The target is adenine phosphoribosyltransferase from Alphaproteobacteria.

Target sequence: MNILNSIRIVPDFPKPGINFYDIATLLADPAAWRETIGQMRERIESYRPDMLMGIESRGFLVAAPLAMEMGVGFGMIRKKGKLPGKTLSHKYDLEYGSDVIELQPDLIPQGSNIVLVDDLLATGGTMSAAAKLIEQAGSKVSAGACIIELDGLGGRAKLPCPFEALFSCPA

Starting minibinder: GKSDREIAREHIAGLRRMERAVREMGIAPDLLRQQAALRRRLEGGEFSAEIVAEYARLHREYVRAIYNQ

The predicted pose of the binder on its target:
């Protein structure tokens, strides 16, 4: 299937020497997008998630239709201060600084089986932190899943769970 | 294909662009020093498989820095 051909590569964005994998062209193609969600479902259905959780913001675009396709609920993981109500927070170190991610724990059944979803895996820092946050909420992360995994950045190895990607692409 | 001199010139140009980006970010002084050192070696006429491998390593460190912001 030609899903990868529907993903535009923008050189030198946002900085020189970066190949930006722009999924906007994939999102705009209804046939390619439907096929993408179908293939994502096939990759993760054996993990039997009770719920998907998407990492902001492009992870929401993947997780929401995927959860609908699978007949399960969808929850959001966002940066500090973005979610209303009672939140659970996790601070994690970046190579250059730190960040905080949050979820709404009252939406996640205790002991539920979660698949984490994003559009792309780079260094794995955010997805690894998201997995720890879900465990702090009393649930299990059975897998992470992305459309694209970037080669050579060590992201997959950083994750405390199995990881699925439709494509492995050069960084 | 390309001659060693052409490839070296491309590496020098790439390093200069990445050095500027890293300097503007203000966060990776070690990476900046290594980029500048490799650029000076290339400008001095060094070119080898080891230089190409070091360029690739520094490029990956640069990409990691961008994604870890």
């Amino acid at each position: 299937m030609n899903i990868l051909n529907s993903i535009r590569i923008v050189p030198d964005f946002p900085k020189p020497g970066i190949n930006f994998y722009d999924i906007a062209t994939l999102l705009a193609d209804p046939a390619a997008w439907r096929e993408t969600i179908g293939q994502m479902r096939e990759r993760i259905e054996s993990y039997r998630p009770d719920m998907l959780m998407g990492i902001e913001s492009r992870g929401f675009l993947v997780a929401a239709p995927l959860a609908m396709e699978m007949g399960v609920g969808f929850g959001m993981i966002r940066k500090k201060g973005k979610l209303p109500g009672k939140t659970l927070s996790h601070k994690y170190d970046l190579e250059y600084g730190s960040d905080v991610i949050e979820l709404q724990p009252d939406l996640i059944p205790q002991g539920s089986n979660i698949v984490l979803v994003d559009d792309l895996l780079a260094t794995g820092g955010t997805m690894s932190a998201a997995a720890k946050l879900i465990e702090q909420a009393g649930s299990k992360v059975s897998a992470g899943a992305c459309i694209i995994e970037l080669d050579g950045l060590g992201g997959r190895a950083k994750l405390p769970c199995p990881f699925e990607a439709l494509f492995s692409c050069p960084a | 294909g390309k001659s060693d001199r052409e490839i070296a010139r491309e590496h020098i140009a790439g390093l200069r662009r990445m050095e500027r980006a890293v300097r503007e970010m203000g966060i990776a002084p070690d990476l900046l020093r290594q980029q500048a050192a490799l650029r000076r070696r290339l400008e001095g006429g060094e070119f080898s498989a080891e230089i190409v491998a070091e360029y690739a390593r520094l490029h990956r460190e640069y990409v990691r820095a961008i994604y870890n912001q």

All structures and binding outcomes here were predicted from computer models of the interface, and none was measured.

The first candidate, Ile66Tyr in the binder's third helix, was a better predicted binder and became the baseline. Isoleucine had rested against the target's Lys15 and Ile18, and tyrosine kept both while also reaching Pro14. Binder Met25 met target Lys15 as well. Wider coverage of this loop probably outweighed two losses: binder Arg17's salt bridge to target Asp12, and binder Arg64's hydrogen bond to the backbone of target Leu153.

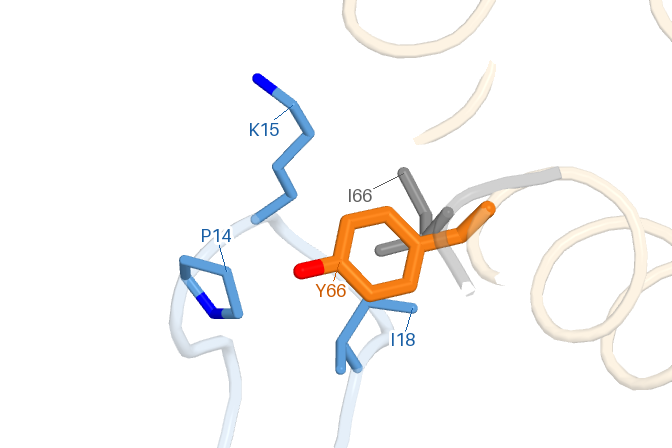
Ile66Tyr, with the old side chain in gray, the new one in orange, and target Pro14, Lys15 and Ile18 in blue. Dashes in these pictures mark polar contacts in a single prediction; a bond that most other predictions lack is treated as absent in the text.

With Tyr67Gln, one position along, predicted affinity fell, and the edit was dropped. Tyrosine had lain against target Ala122 and Leu150, whereas glutamine touched Ala122 and Thr123. Binder Val63 also lost target Ile18, and binder Arg64 lost a salt bridge to target Glu95. A polar amide was apparently a poor substitute for a ring beside leucine.

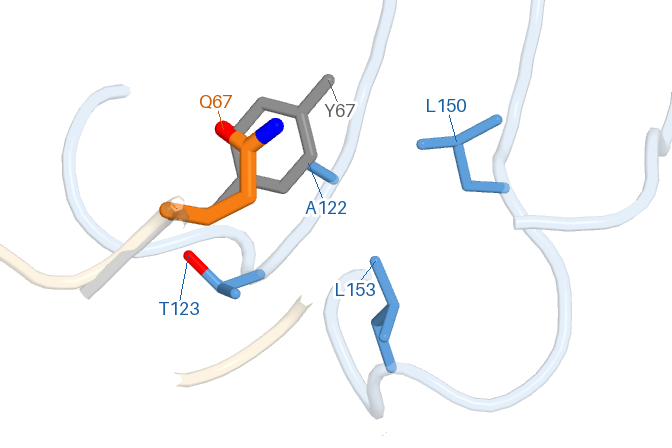
Tyr67Gln with target Ala122, Thr123, Leu150 and Leu153.

His59Ser, earlier in the third helix, was predicted to bind worse, so histidine stayed. Its ring had touched target Gly17 and hydrogen-bonded to that residue's backbone. Serine can form hydrogen bonds too, but it made no lasting contact, presumably because it was too short.

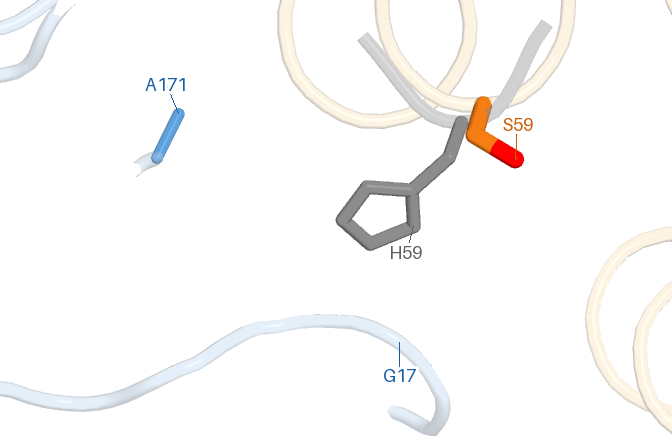
His59Ser with target Gly17 and Ala171.

Asn68Ser, in the binder's tail, was predicted to stabilize the complex and was carried forward. Both residues made backbone-to-backbone hydrogen bonds with target Glu95 and Tyr96. Serine gave up asparagine's packing against Glu95 and Thr123, and its hydrogen bond to Thr123, and settled against Tyr96. Binder Arg64 also gained contact with target Leu153. The smaller side chain may have let the paired backbones fit more comfortably.

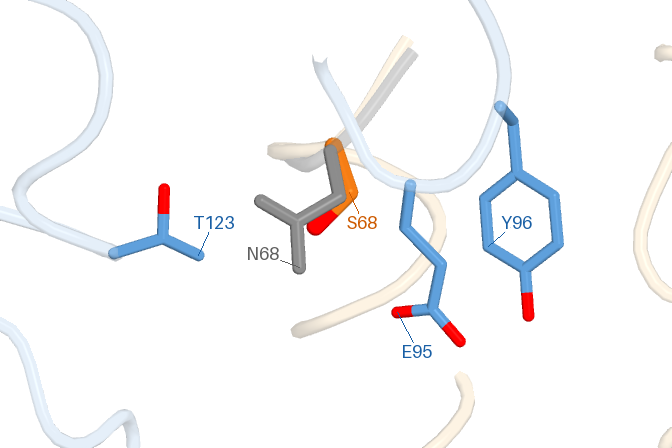
Asn68Ser with target Glu95, Tyr96 and Thr123.

Ala21Val, in the first helix, left predicted affinity about the same and was not adopted. Alanine had only grazed target Pro16, while valine pressed against Lys15 and Pro16, and binder Met18 reached target Gly17. However, binder Met25 and His59 lost their packing against target Lys15 and Gly17, respectively, so the gains and losses may have cancelled.

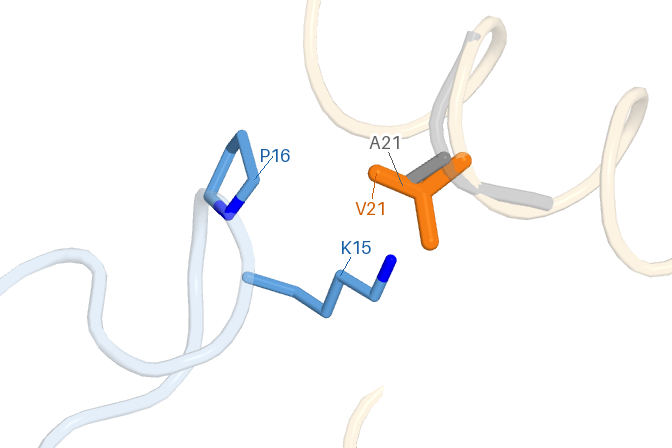
Ala21Val with target Lys15 and Pro16.

The candidate carrying Ser68Met was a poorer predicted binder, and the baseline kept serine. Methionine reached target Leu94, Glu95 and Thr123, but the tail lost its packing against Tyr96 and both backbone hydrogen bonds. Accommodating the long side chain probably pulled the two backbones apart, at a cost the new packing could not repay.

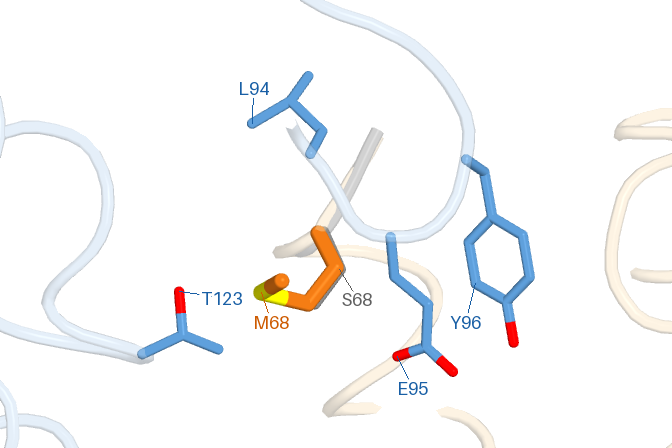
Ser68Met with target Leu94, Glu95, Tyr96 and Thr123.

Val63Ala, in the third helix, was predicted to destabilize the complex and was set aside. Valine had bridged the target's hydrophobic Ile18 and Leu153, whereas alanine only brushed them and Ala171. Binder Tyr67 picked up Leu153, but binder His59 and Arg64 lost packing. Removing two methyl groups likely left a nonpolar space underfilled.

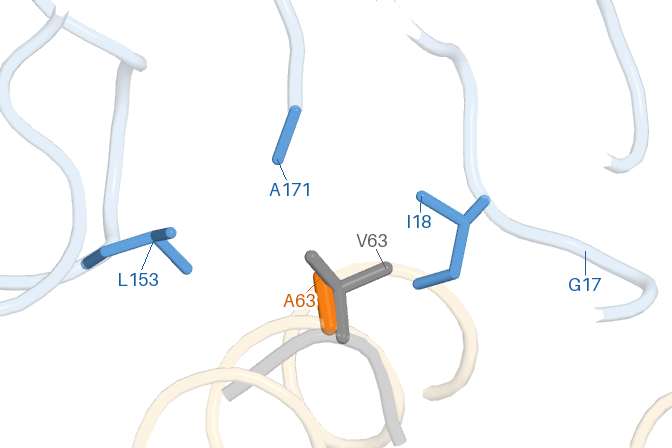
Val63Ala with target Gly17, Ile18, Leu153 and Ala171.

Arg60Gly, a turn earlier, lowered predicted affinity and was discarded. Arginine had leaned on target Gly152, and glycine offered no stable contact in its place, although binder Tyr67 gained target Leu153. The lost packing may explain the result, and glycine's flexibility may also have loosened the helix.

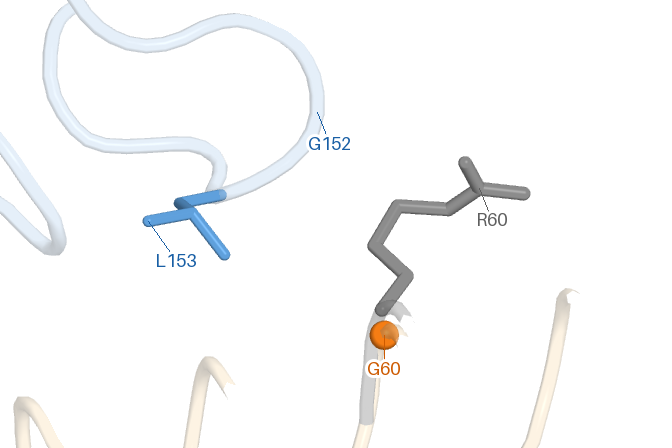
Arg60Gly with target Gly152 and Leu153.

At the binder's last residue, Gln69Leu was predicted to bind worse, leaving the baseline unchanged. Both side chains merely skimmed target Leu94 and Tyr96, so leucine gained little from its hydrophobicity. The likelier cause lay next door, where binder Ser68 lost its backbone hydrogen bond to target Glu95.

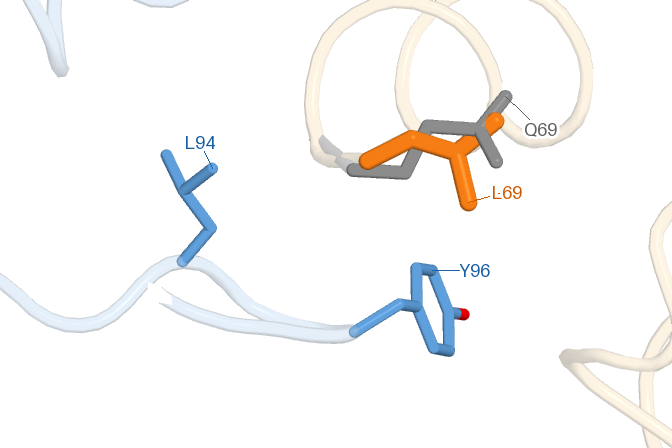
Gln69Leu with target Leu94 and Tyr96.

Ala65Leu, in the third helix, gave a poorer predicted binder and was not kept. Leucine touched target Tyr96 as alanine had, but binder Ser68 lost both its packing and its backbone hydrogen bond with that tyrosine, and binder Met25 parted from target Lys15. The added bulk seemed to displace neighbors without finding a new partner.

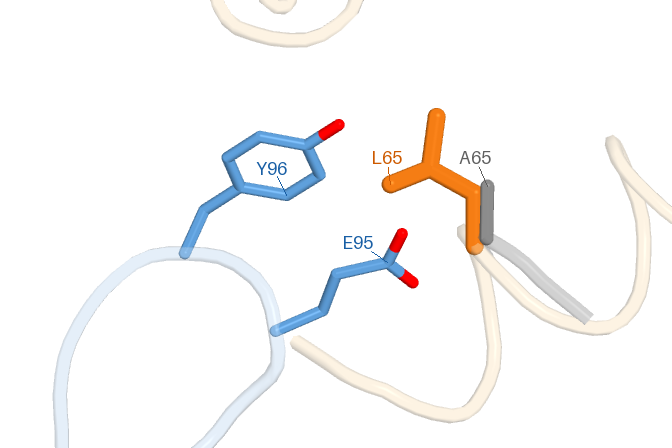
Ala65Leu with target Glu95 and Tyr96.

With Arg17Gly, in the first helix, predicted affinity rose, and this candidate became the baseline. Arginine had rested on target Pro16, which glycine scarcely reached. Binder Ala21 now met target Lys15, while binder Arg64 left target Leu153. Arg17 had already lost its salt bridge, and removing its bulk may have let the helix settle against the target loop, though the contacts alone did not establish this.

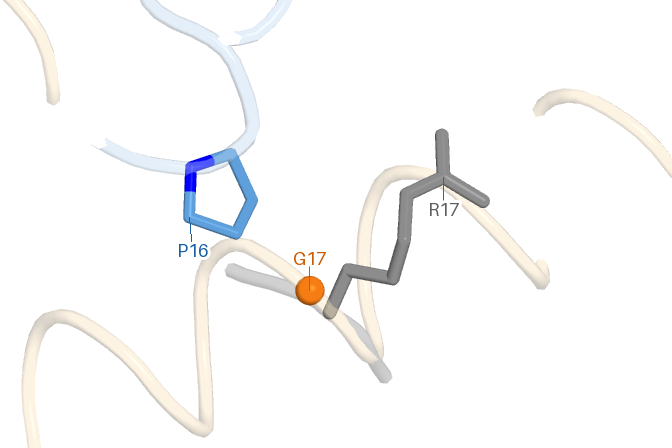
Arg17Gly with target Pro16.

Tyr67Leu was predicted to destabilize the complex, so tyrosine remained. Leucine touched target Thr123 in place of Ala122 and Leu150. Binder Ser68 gained packing against target Glu95, but binder Ala21 and Met25 both lost target Lys15, and binder Val63 lost target Ala171. Since leucine and glutamine each missed Leu150, this position appeared to need the ring's reach as well as a nonpolar surface.

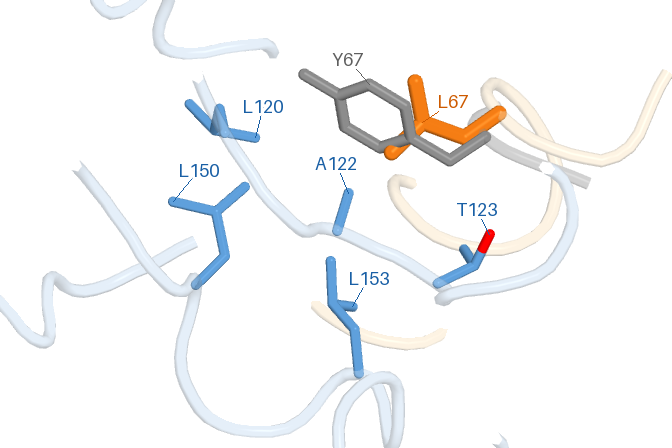
Tyr67Leu with target Leu120, Ala122, Thr123, Leu150 and Leu153.

His59Ser, repeated on the newer baseline, was again predicted to bind worse and was dropped. The hydrogen bond and packing at target Gly17 disappeared as before, and binder Val63 lost target Ala171. A new salt bridge from binder Glu24 to target Lys15 and contact between binder Tyr67 and target Leu153 apparently could not compensate.

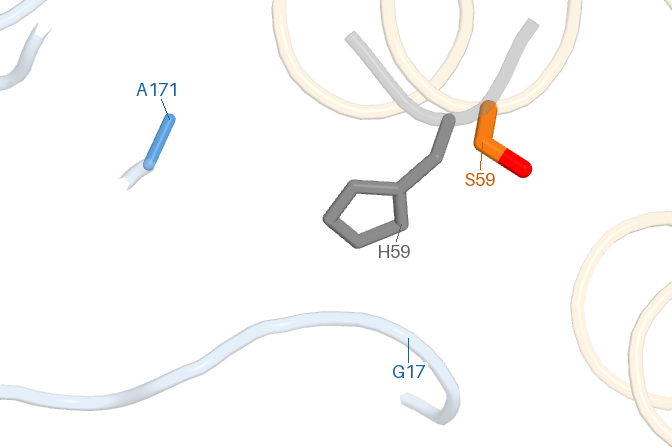
His59Ser with target Gly17 and Ala171.

Gly17Trp, in the binder's first helix, made predicted affinity fall sharply and was rejected. Where glycine had hardly touched the target, tryptophan lay against its Pro16 and Gly17. Binder Tyr67 gained target Leu153, but binder His59 lost its packing against target Gly17, Val63 lost target Ala171, and Ser68 lost its backbone bond to target Glu95. The large ring may have acted as a wedge, disturbing the interface as far away as the tail.

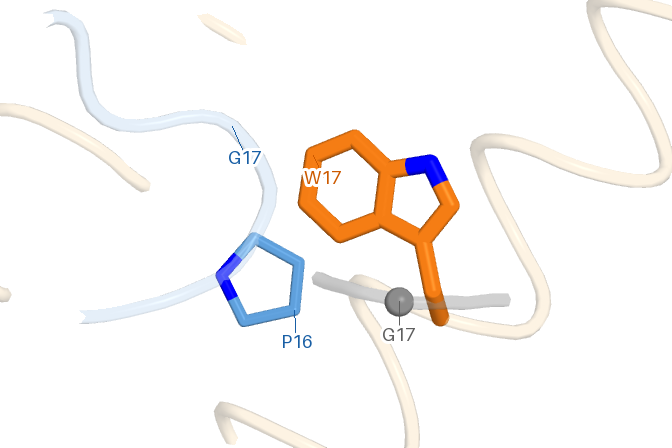
Binder Gly17Trp with target Pro16 and Gly17.

Gln69Glu produced a poorer predicted binder, and glutamine was retained. Contact with target Leu94 and Tyr96 stayed marginal. Binder Arg64 gained packing and a hydrogen bond at target Leu153, while binder Ser68 packed against target Glu95 but lost its backbone bond to it. Leucine at position 69 had cost the same bond, suggesting that it mattered more than the added contacts.

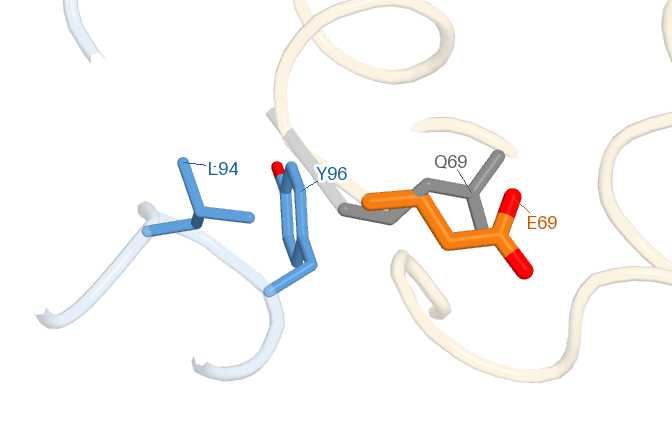
Gln69Glu with target Leu94 and Tyr96.

Gln69Arg was predicted to bind about as well as the baseline and was not taken up. Arginine skimmed target Leu94 and Tyr96 as glutamine had, along with Lys15, and binder Arg64 regained target Leu153. The tail's backbone bonds survived, which may be why this edit was tolerated.

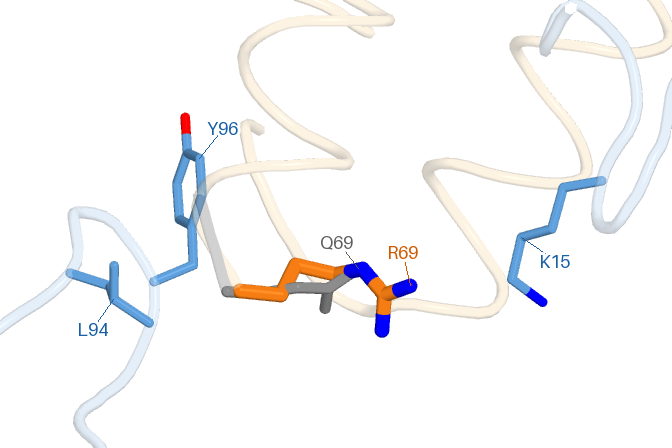
Gln69Arg with target Lys15, Leu94 and Tyr96.

The best design overall was Ile66Tyr+Asn68Ser+Arg17Gly, a far better predicted binder than the start, with a confidently modeled interface.

Final sequence: GKSDREIAREHIAGLRGMERAVREMGIAPDLLRQQAALRRRLEGGEFSAEIVAEYARLHREYVRAYYSQ

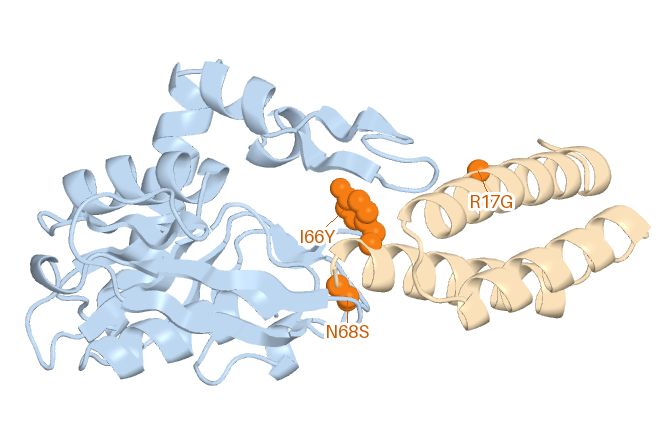
The final complex, with the target in pale blue, the binder in pale orange, and side chains that differ from the start as orange spheres.

Against this target, the predictions favor an interface carried by the binder's third helix and tail. They favor histidine at 59 to bond with the backbone of target Gly17, arginine over glycine at 60 to cover target Gly152, and valine's nonpolar bulk at 63 between target Ile18 and Leu153. Tyrosine suits both 66, against target Pro14, Lys15 and Ile18, and 67, against target Ala122 and Leu150. Smaller side chains fared worse at all five positions.

Elsewhere in the binder, the predictions favor small residues: glycine at 17 opposite target Pro16, alanine at 65 beside target Tyr96, and serine at 68, whose backbone pairs with target Glu95 and Tyr96. They disfavor bulk at these three positions and leucine or glutamate at 69, where glutamine or arginine is tolerated. Every candidate that broke one of the tail's backbone hydrogen bonds was predicted to bind worse, whatever contacts it gained.